# A minibinder for Permianibacter acyl carrier protein phosphodiesterase

The starting design is an 83-residue minibinder that lays two helices against a largely helical surface of its target, the acyl carrier protein phosphodiesterase of Permianibacter. Nothing here is measured: every structure and outcome is a computational prediction.

Target sequence: MNYLAHCCLVPATPEALAGSLLGDVIHGPDLSHLPAEIERAVRLHRFVDRWTDEHPENLAARSLFKPPLRRFAGIIIDMAYDHFLARNFAALEDRNLLAFSAQVYAALHQYQSLAPARGQARLRYIIDTDLLNQYWHWPSVQKALRGIGSRFSRPTPLTTHVDEITPLLPTLDEHFQRFYPALKIEAAKQWHKLGA

Starting design: MSDKEEIEVIEKAQALLRKILEEASEEFEKSKSSGDDSKKAKKAFESIEAIVFLAMRILNRKAVKVVMRLRSDEDDDDDDDDQ

The two are predicted to dock like this:
């Protein structure tokens, strides 16, 4: 899953919201330096990524991609799912995306110093660009995918084939609509287990 | 205006900005179908995108400040202003 989905799977406390994104930038098995609820949220983040990658819906969604995009299917799906979540946020989350993203950014302001310097730069980029709200707009997601592709030393399918993803969006959304409710249930179970 | 009312006003402003971007996107897609000068249409649409997202970022920064104030007010329960 990508940034917005991870934030939605934790309680809306400053610690849990910050921890849900710190999971992208804090690596390794030693989390003993983190406050307890932040550690819990980082552990949930890792569980969610594993559970998502192994889930049958997402294995089926990956099969929609042919060469040359196929090996990027995971990144594409993760970002497309954040797009569908942002587009349908009120219906899926029963809250406003702007108000929610403001809570996330306020939490990051409070706790981003727990990340290493490279991680802090990534979190600041998310805040400064208002990245969570931008995913509502599909051309912004395409631009982000092109940006990821441009980090390779030669042209990749993410720089040259990103427009080929757009026709797949209706089918990817069907996978998302089946997957996301199951993920919310499983994440809630895991959250309680991690607090025991 | 209360902090909660300020958030509601900001949310309404964002909704209007999203609508502007949706309508501009629809007009851009129509111009591609008609065979018009797509290069000029694309540049115009990209300018509208940039303006809308700048405005959304400004509104988001205001909303973050409001959230920070609301959390500070909630934590300020033990006021010791006894005489």
């Amino acid at each position: 899953m990508n940034y917005l989905a991870h934030c939605c799977l934790v309680p809306a406390t400053p610690e849990a919201l910050a921890g849900s994104l710190l999971g992208d930038v804090i690596h390794g098995p030693d989390l003993s330096h983190l406050p307890a609820e932040i550690e819990r949220a980082v552990r949930l983040h890792r569980f969610v990524d594993r559970w998502t990658d192994e889930h049958p819906e997402n294995l089926a969604a990956r099969s929609l991609f042919k060469p040359p995009l196929r090996r990027f299917a995971g990144i594409i799906i993760d970002m497309a799912y954040d797009h569908f979540l942002a587009r349908n946020f009120a219906a899926l989350e029963d809250r406003n995306l702007l108000a929610f993203s403001a809570q996330v950014y306020a939490a990051l302001h409070q706790y981003q110093s727990l990340a290493p310097a490279r991680g802090q730069a990534r979190l600041r980029y998310i805040i400064d660009t208002d990245l969570l709200n931008q995913y509502w707009h599909w051309p912004s997601v395409q631009k982000a995918l092109r940006g990821i592709g441009s980090r390779f030393s030669r042209p990749t399918p993410l720089t040259t084939h990103v427009d080929e993803i757009t026709p797949l969006l209706p089918t990817l959304d069907e996978h998302f609509q089946r997957f996301y409710p199951a993920l919310k249930i499983e994440a809630a179970k895991q959250w309680h287990k991690l607090g025991a | 205006m209360s902090d909660k009312e300020e958030i509601e006003v900001i949310e309404k402003a964002q909704a209007l900005l999203r609508k502007i971007l949706e309508e501009a996107s629809e007009e851009f897609e129509k111009s591609k179908s008609s065979g018009d000068d797509s290069k000029k249409a694309k540049k115009a649409f990209e300018s509208i995108e940039a303006i809308v997202f700048l405005a959304m970022r400004i509104l988001n920064r205001k909303a973050v400040k409001v959230v920070m104030r609301l959390r500070s007010d909630e934590d300020d329960d033990d006021d010791d202003d006894d005489q």

On binder helix 1, Ile10 and Gln14 meet target Leu98, while Arg18, Leu21 and Glu22 gather around target Trp136. Helix 2 runs from Glu49 and Phe53, beside target His137, to Arg71, beside target Pro14. Along the way, its Val64, Val67 and Met68 cover the target helix bearing Ala102 and Ala106. Each design is made from and compared with the incumbent, the best design so far.

## R71F

R71F, on helix 2, is predicted to impair binding, so the starting design remains the incumbent. The arginine rests against target Pro14, and phenylalanine keeps that contact while also reaching target Ala106. The contacts do not explain the setback.

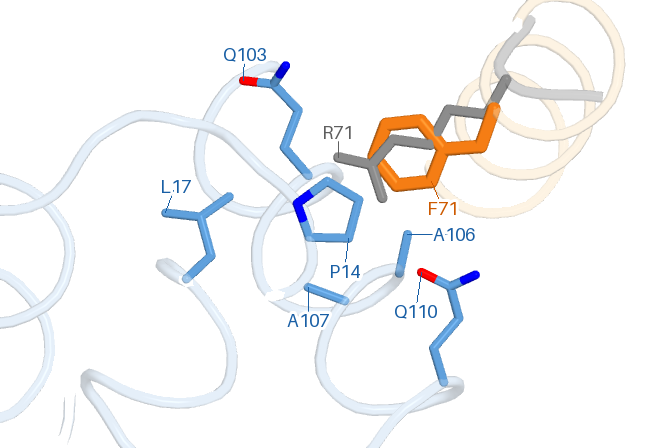
R71F near target Pro14 and Ala106, with the old side chain gray, the new one orange and target residues blue. Only one of the repeated predictions is pictured each time, with dashes for its possible hydrogen bonds; the text follows the consensus of the predictions, so the two can differ.

## F53L

The F53L design is predicted to bind more tightly and becomes the incumbent. Like phenylalanine, leucine lies against target Gln134 and His137, and it adds a backbone hydrogen bond with Gln134. Elsewhere, binder Met56 gains contact with target Trp136, and binder Ala63 with target Leu98. The smaller hydrophobic side chain may let helix 2 settle closer.

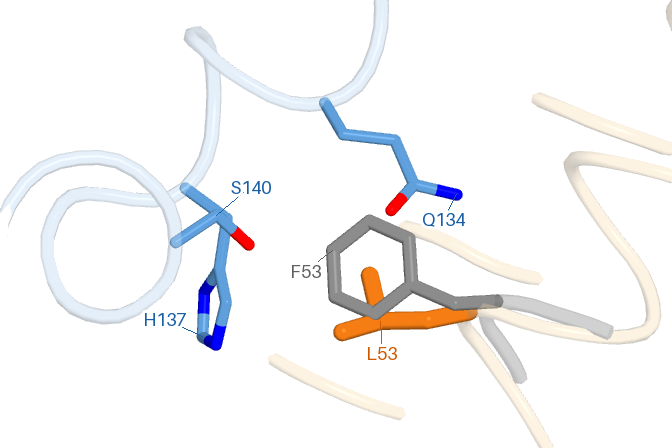
F53L beside target Gln134, His137 and Ser140.

## R57K + R71F

Together, R57K + R71F are predicted to be very damaging, and neither is kept. Lys57 holds target Thr129 but loses Asp130. Phe71 gains target Ala106 but cannot make the hydrogen bond that the incumbent's Arg71 donates to the backbone of target Gln103. Binder Leu53 and Met56 also part from target Gln134 and Trp136, respectively, suggesting a disturbance along helix 2.

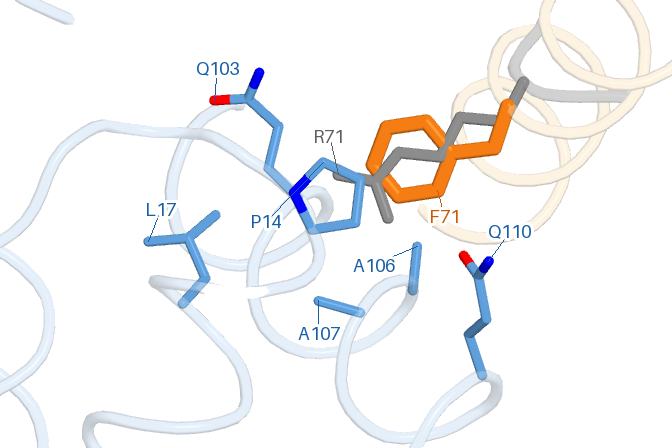
R71F with target Pro14, Gln103 and Ala106.

## Q14Y + L53Y

With Q14Y + L53Y, the design is predicted to bind more weakly, and the incumbent stands. On helix 1, Tyr14 retains target Leu98 and adds Asn133. Tyr53 trades leucine's contacts with target Gln134 and His137 for a hydrogen bond to Ser140. Binder Glu49 stops packing against target His137, and binder Arg57 shifts from target Thr129 to the Asp128 backbone. A ring may be too bulky at position 53, though this pair does not isolate it.

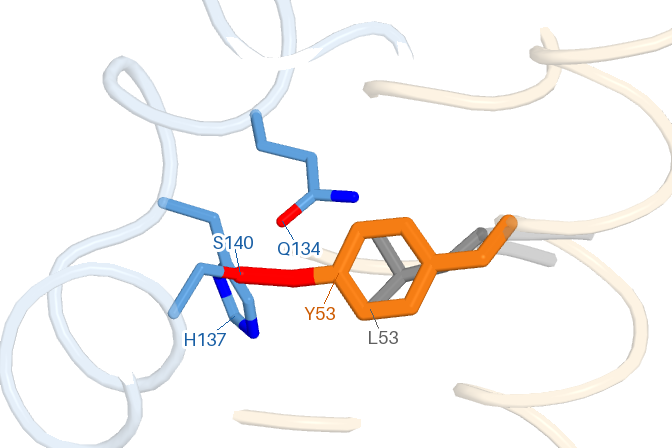
L53Y among target Gln134, His137 and Ser140.

## R18Q + A63L

R18Q + A63L is predicted to impair binding severely and is discarded. Gln18 still touches target Trp136, but Leu63 meets target Ala102 where alanine met Leu98. Binder Ile10 and Glu11 lose their contacts, and binder Leu53 loses its backbone hydrogen bond. The larger residue at 63 may wedge the surfaces apart, although removing Arg18 could also contribute.

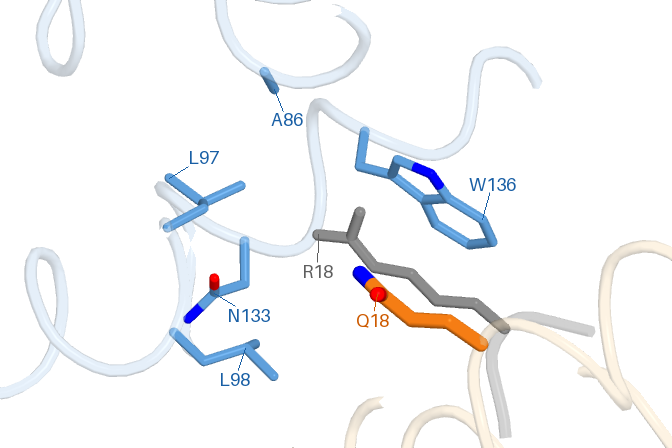
R18Q near target Leu98, Asn133 and Trp136.

## L21F + V67L

The L21F + V67L design is predicted to bind far more weakly and is dropped. It cannot be placed reliably on the target, so its contacts are unknown. In the incumbent, Leu21 fits against target Trp136 and His137, and Val67 against target Ala102, Gln103 and Ala106. Both mutations add bulk where room may be limited.

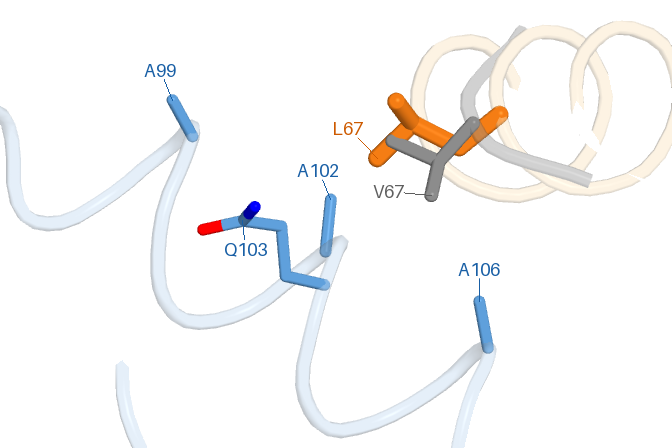
V67L facing target Ala102, Gln103 and Ala106.

## L21K + L53H

Combining L21K + L53H is predicted to be highly damaging, leaving the incumbent in place. No dependable binding arrangement emerges. Both leucines touch target His137, with Leu21 also against target Trp136 and Leu53 against target Gln134. A charged lysine and a polar histidine are probably poor substitutes for that nonpolar packing.

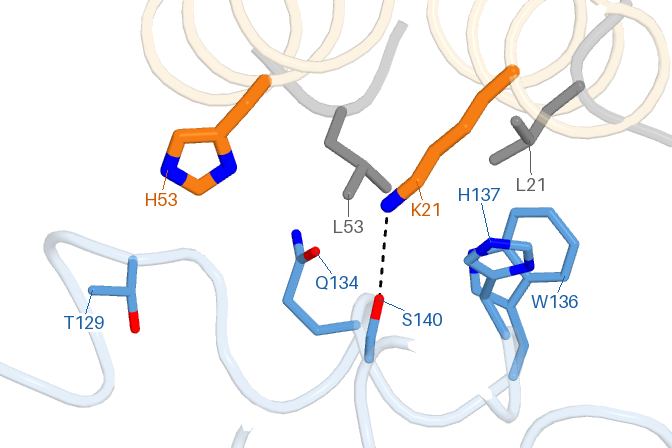
L21K + L53H around target Gln134, Trp136 and His137.

## I7M + V67L

I7M + V67L is predicted to impair binding and is not carried forward. Position 7, on helix 1, only grazes target Ala99 with either side chain. Leu67 keeps target Ala102 and Gln103 but loses Ala106, and binder Arg71 loses its hydrogen bond to the target Gln103 backbone. Compact valine seems to fit this alanine-lined surface better.

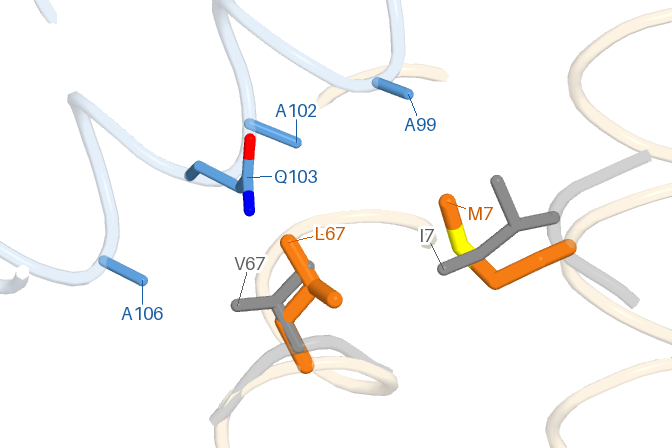
I7M + V67L along target Ala99, Ala102, Gln103 and Ala106.

## E22V + N60Y

A design carrying E22V + N60Y is predicted to bind much more weakly and is set aside. Its position on the target is uncertain. The incumbent's Glu22 forms a salt bridge with target Arg87 and touches Trp136, while its Asn60 hydrogen-bonds to target Ser101 and meets Tyr105 and Asp130. Valine cannot form the salt bridge, and tyrosine may overfill the space at 60.

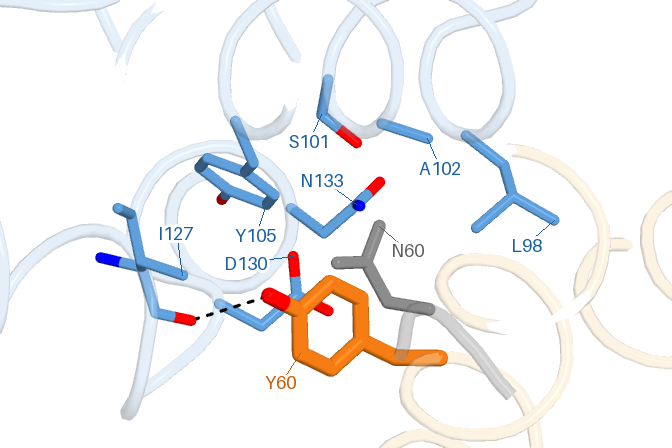
N60Y amid target Ser101, Tyr105 and Asp130.

## E11D + V67N

The mutations E11D + V67N are predicted to impair binding greatly, and the incumbent holds. There is no trustworthy complex to inspect. Aspartate shortens the helix 1 side chain that reaches target Asn96. Asparagine brings a polar amide to where valine covers target Ala102 and Ala106, whose methyl groups offer no hydrogen bonds, a plausible mismatch.

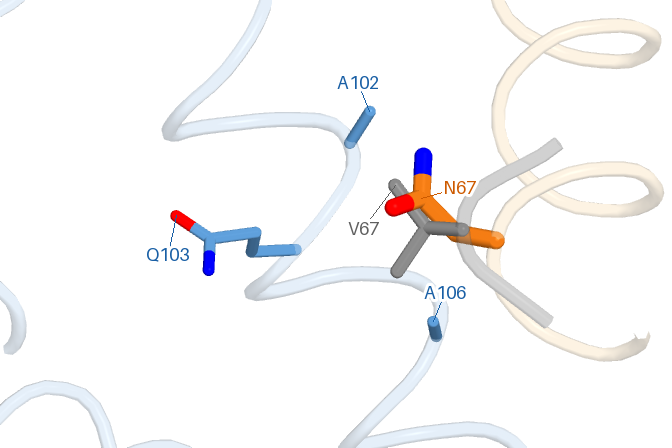
V67N opposite target Ala102, Gln103 and Ala106.

## E49M + A63D

On helix 2, E49M + A63D is predicted to be severely damaging and is not retained. The design finds no clear placement. Methionine cannot reproduce the hydrogen bond from Glu49 to target His137, and aspartate introduces a charge where Ala63 touches the hydrophobic target Leu98. Either could be responsible.

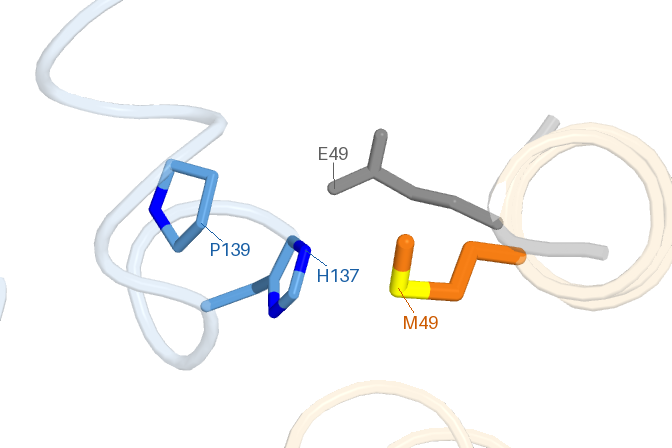
E49M near target His137 and Pro139, with the variant laid onto the incumbent's pose.

## R18S + R71F

R18S + R71F gives a design predicted to bind far more weakly, so both mutations are dropped. How it would sit is unresolved. Serine is probably too short to cover target Trp136 as Arg18 does, and phenylalanine lacks the donor groups through which Arg71 engages the target Gln103 backbone.

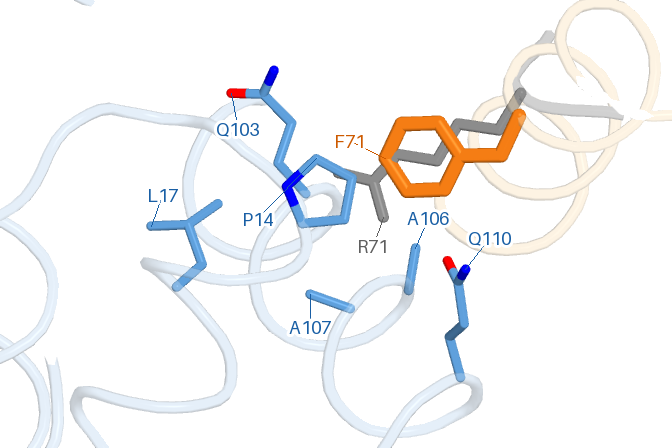
R71F in the vicinity of target Pro14, Gln103 and Ala106.

## E11V + R57K

E11V + R57K is predicted to be tolerated, leaving binding about the same and the incumbent in place. Val11 keeps the contact with target Asn96, and Lys57 here keeps both target Thr129 and Asp130. Binder Arg61 gains a hydrogen bond to the target Asp128 backbone, while binder Ala63 leaves target Leu98. These shifts may offset each other.

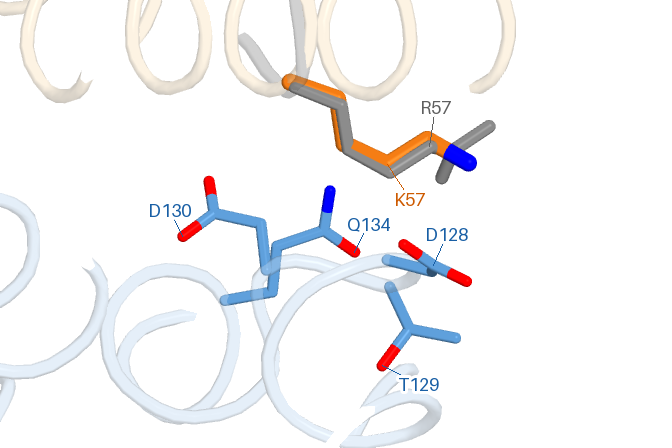
R57K next to target Asp128, Thr129 and Asp130.

## E11I + S25Y

On helix 1, E11I + S25Y is predicted to improve binding, and this design becomes the incumbent. Ile11 touches target Asn96, as glutamate does. Ser25 has no lasting contact, whereas Tyr25 reaches target His137 and Pro139, although binder Leu53 gives up its contact with that histidine. Aromatic rings pack well against histidine and proline, so tyrosine plausibly extends the interface, but the two mutations' contributions cannot be separated.

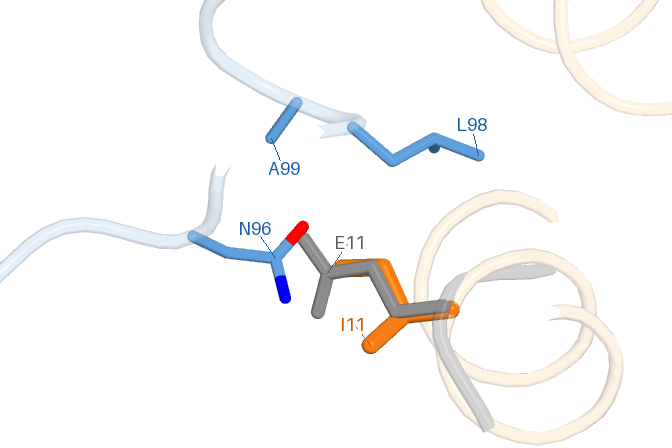
E11I beside target Asn96, Leu98 and Ala99.

## N60A + R71F

Predicted binding is essentially unchanged by N60A + R71F, and the pair is not adopted. Ala60 keeps target Asp130 but loses Tyr105. Phe71 rests on target Pro14 and Ala106, which Arg71 only brushes in this incumbent. The arginine may have less to lose here, or N60A may compensate for its removal.

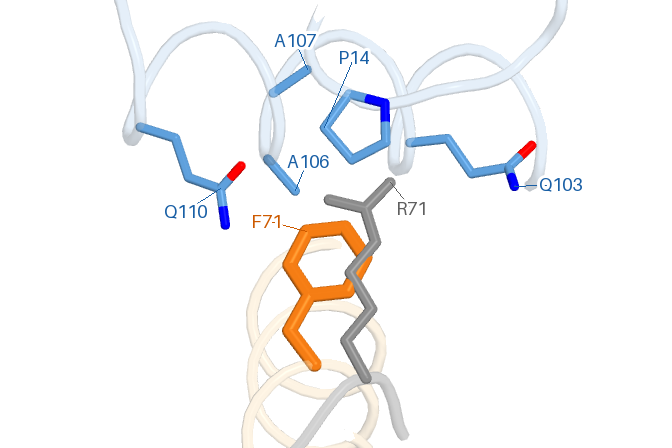
R71F alongside target Pro14, Ala106 and Ala107.

## L54D + N60A

L54D + N60A is predicted to be advantageous, and both mutations join the incumbent. Position 54, on helix 2, has no persistent target contact as either leucine or aspartate. Ala60 again keeps target Asp130 and loses Tyr105, while binder Arg57 gains a hydrogen bond to target Gln134. The benefit may be indirect, since the mutated residues' own contacts do not account for it.

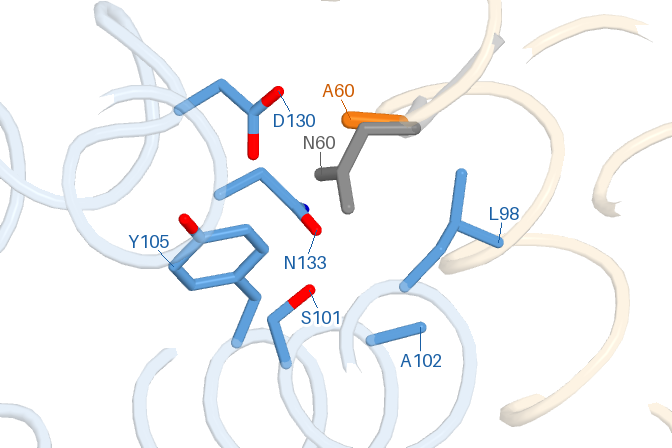
N60A with target Ser101, Tyr105 and Asp130.

## E11I + S25Y + F53L + L54D + N60A

The best design overall carries these five mutations. It is predicted to bind far more tightly than the starting design, and its interface is modelled with confidence.

Final design: MSDKEEIEVIIKAQALLRKILEEAYEEFEKSKSSGDDSKKAKKAFESIEAIVLDAMRILARKAVKVVMRLRSDEDDDDDDDDQ

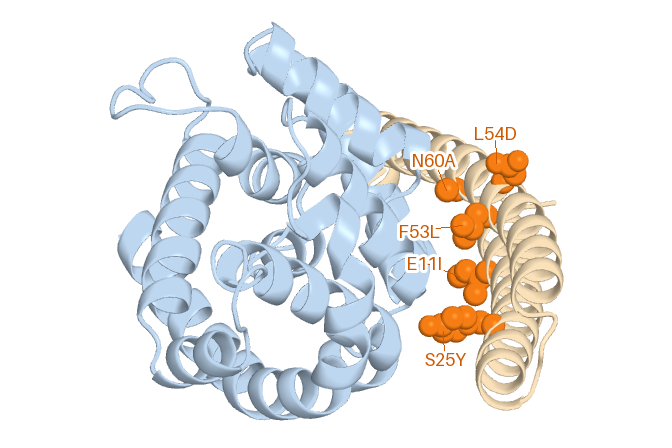
The final complex, target pale blue and binder pale orange, with side chains that differ from the start as orange spheres.

## What the target wants from a binder

The predictions favor broad coverage of target Trp136 and His137. Binder Arg18, Leu21, Glu22 and Met56 surround the tryptophan, while binder Tyr25, Phe45 and a hydrogen-bonding Glu49 meet the histidine. The clearest preference is for leucine over phenylalanine at binder position 53, the only gain traced to a single mutation.

Along the target surface from Leu98 to Ala106, the predictions favor small nonpolar binder residues: Ala60, Ala63, Val64 and Val67. On either side, binder Arg57 and Arg71 donate hydrogen bonds to target Gln134 and the Gln103 backbone. Binder position 11 is more permissive, accepting glutamate, valine or isoleucine.

On the binder, the predictions argue against rings at 53, bulk at 60, larger or polar side chains at 21, 63 and 67, and shortening Arg18. Replacing Glu22 or Glu49 with a nonpolar residue also looks risky, and no design with Phe71 improves on its incumbent. Most of these cautions rest on paired mutations, so they are tentative for any one position.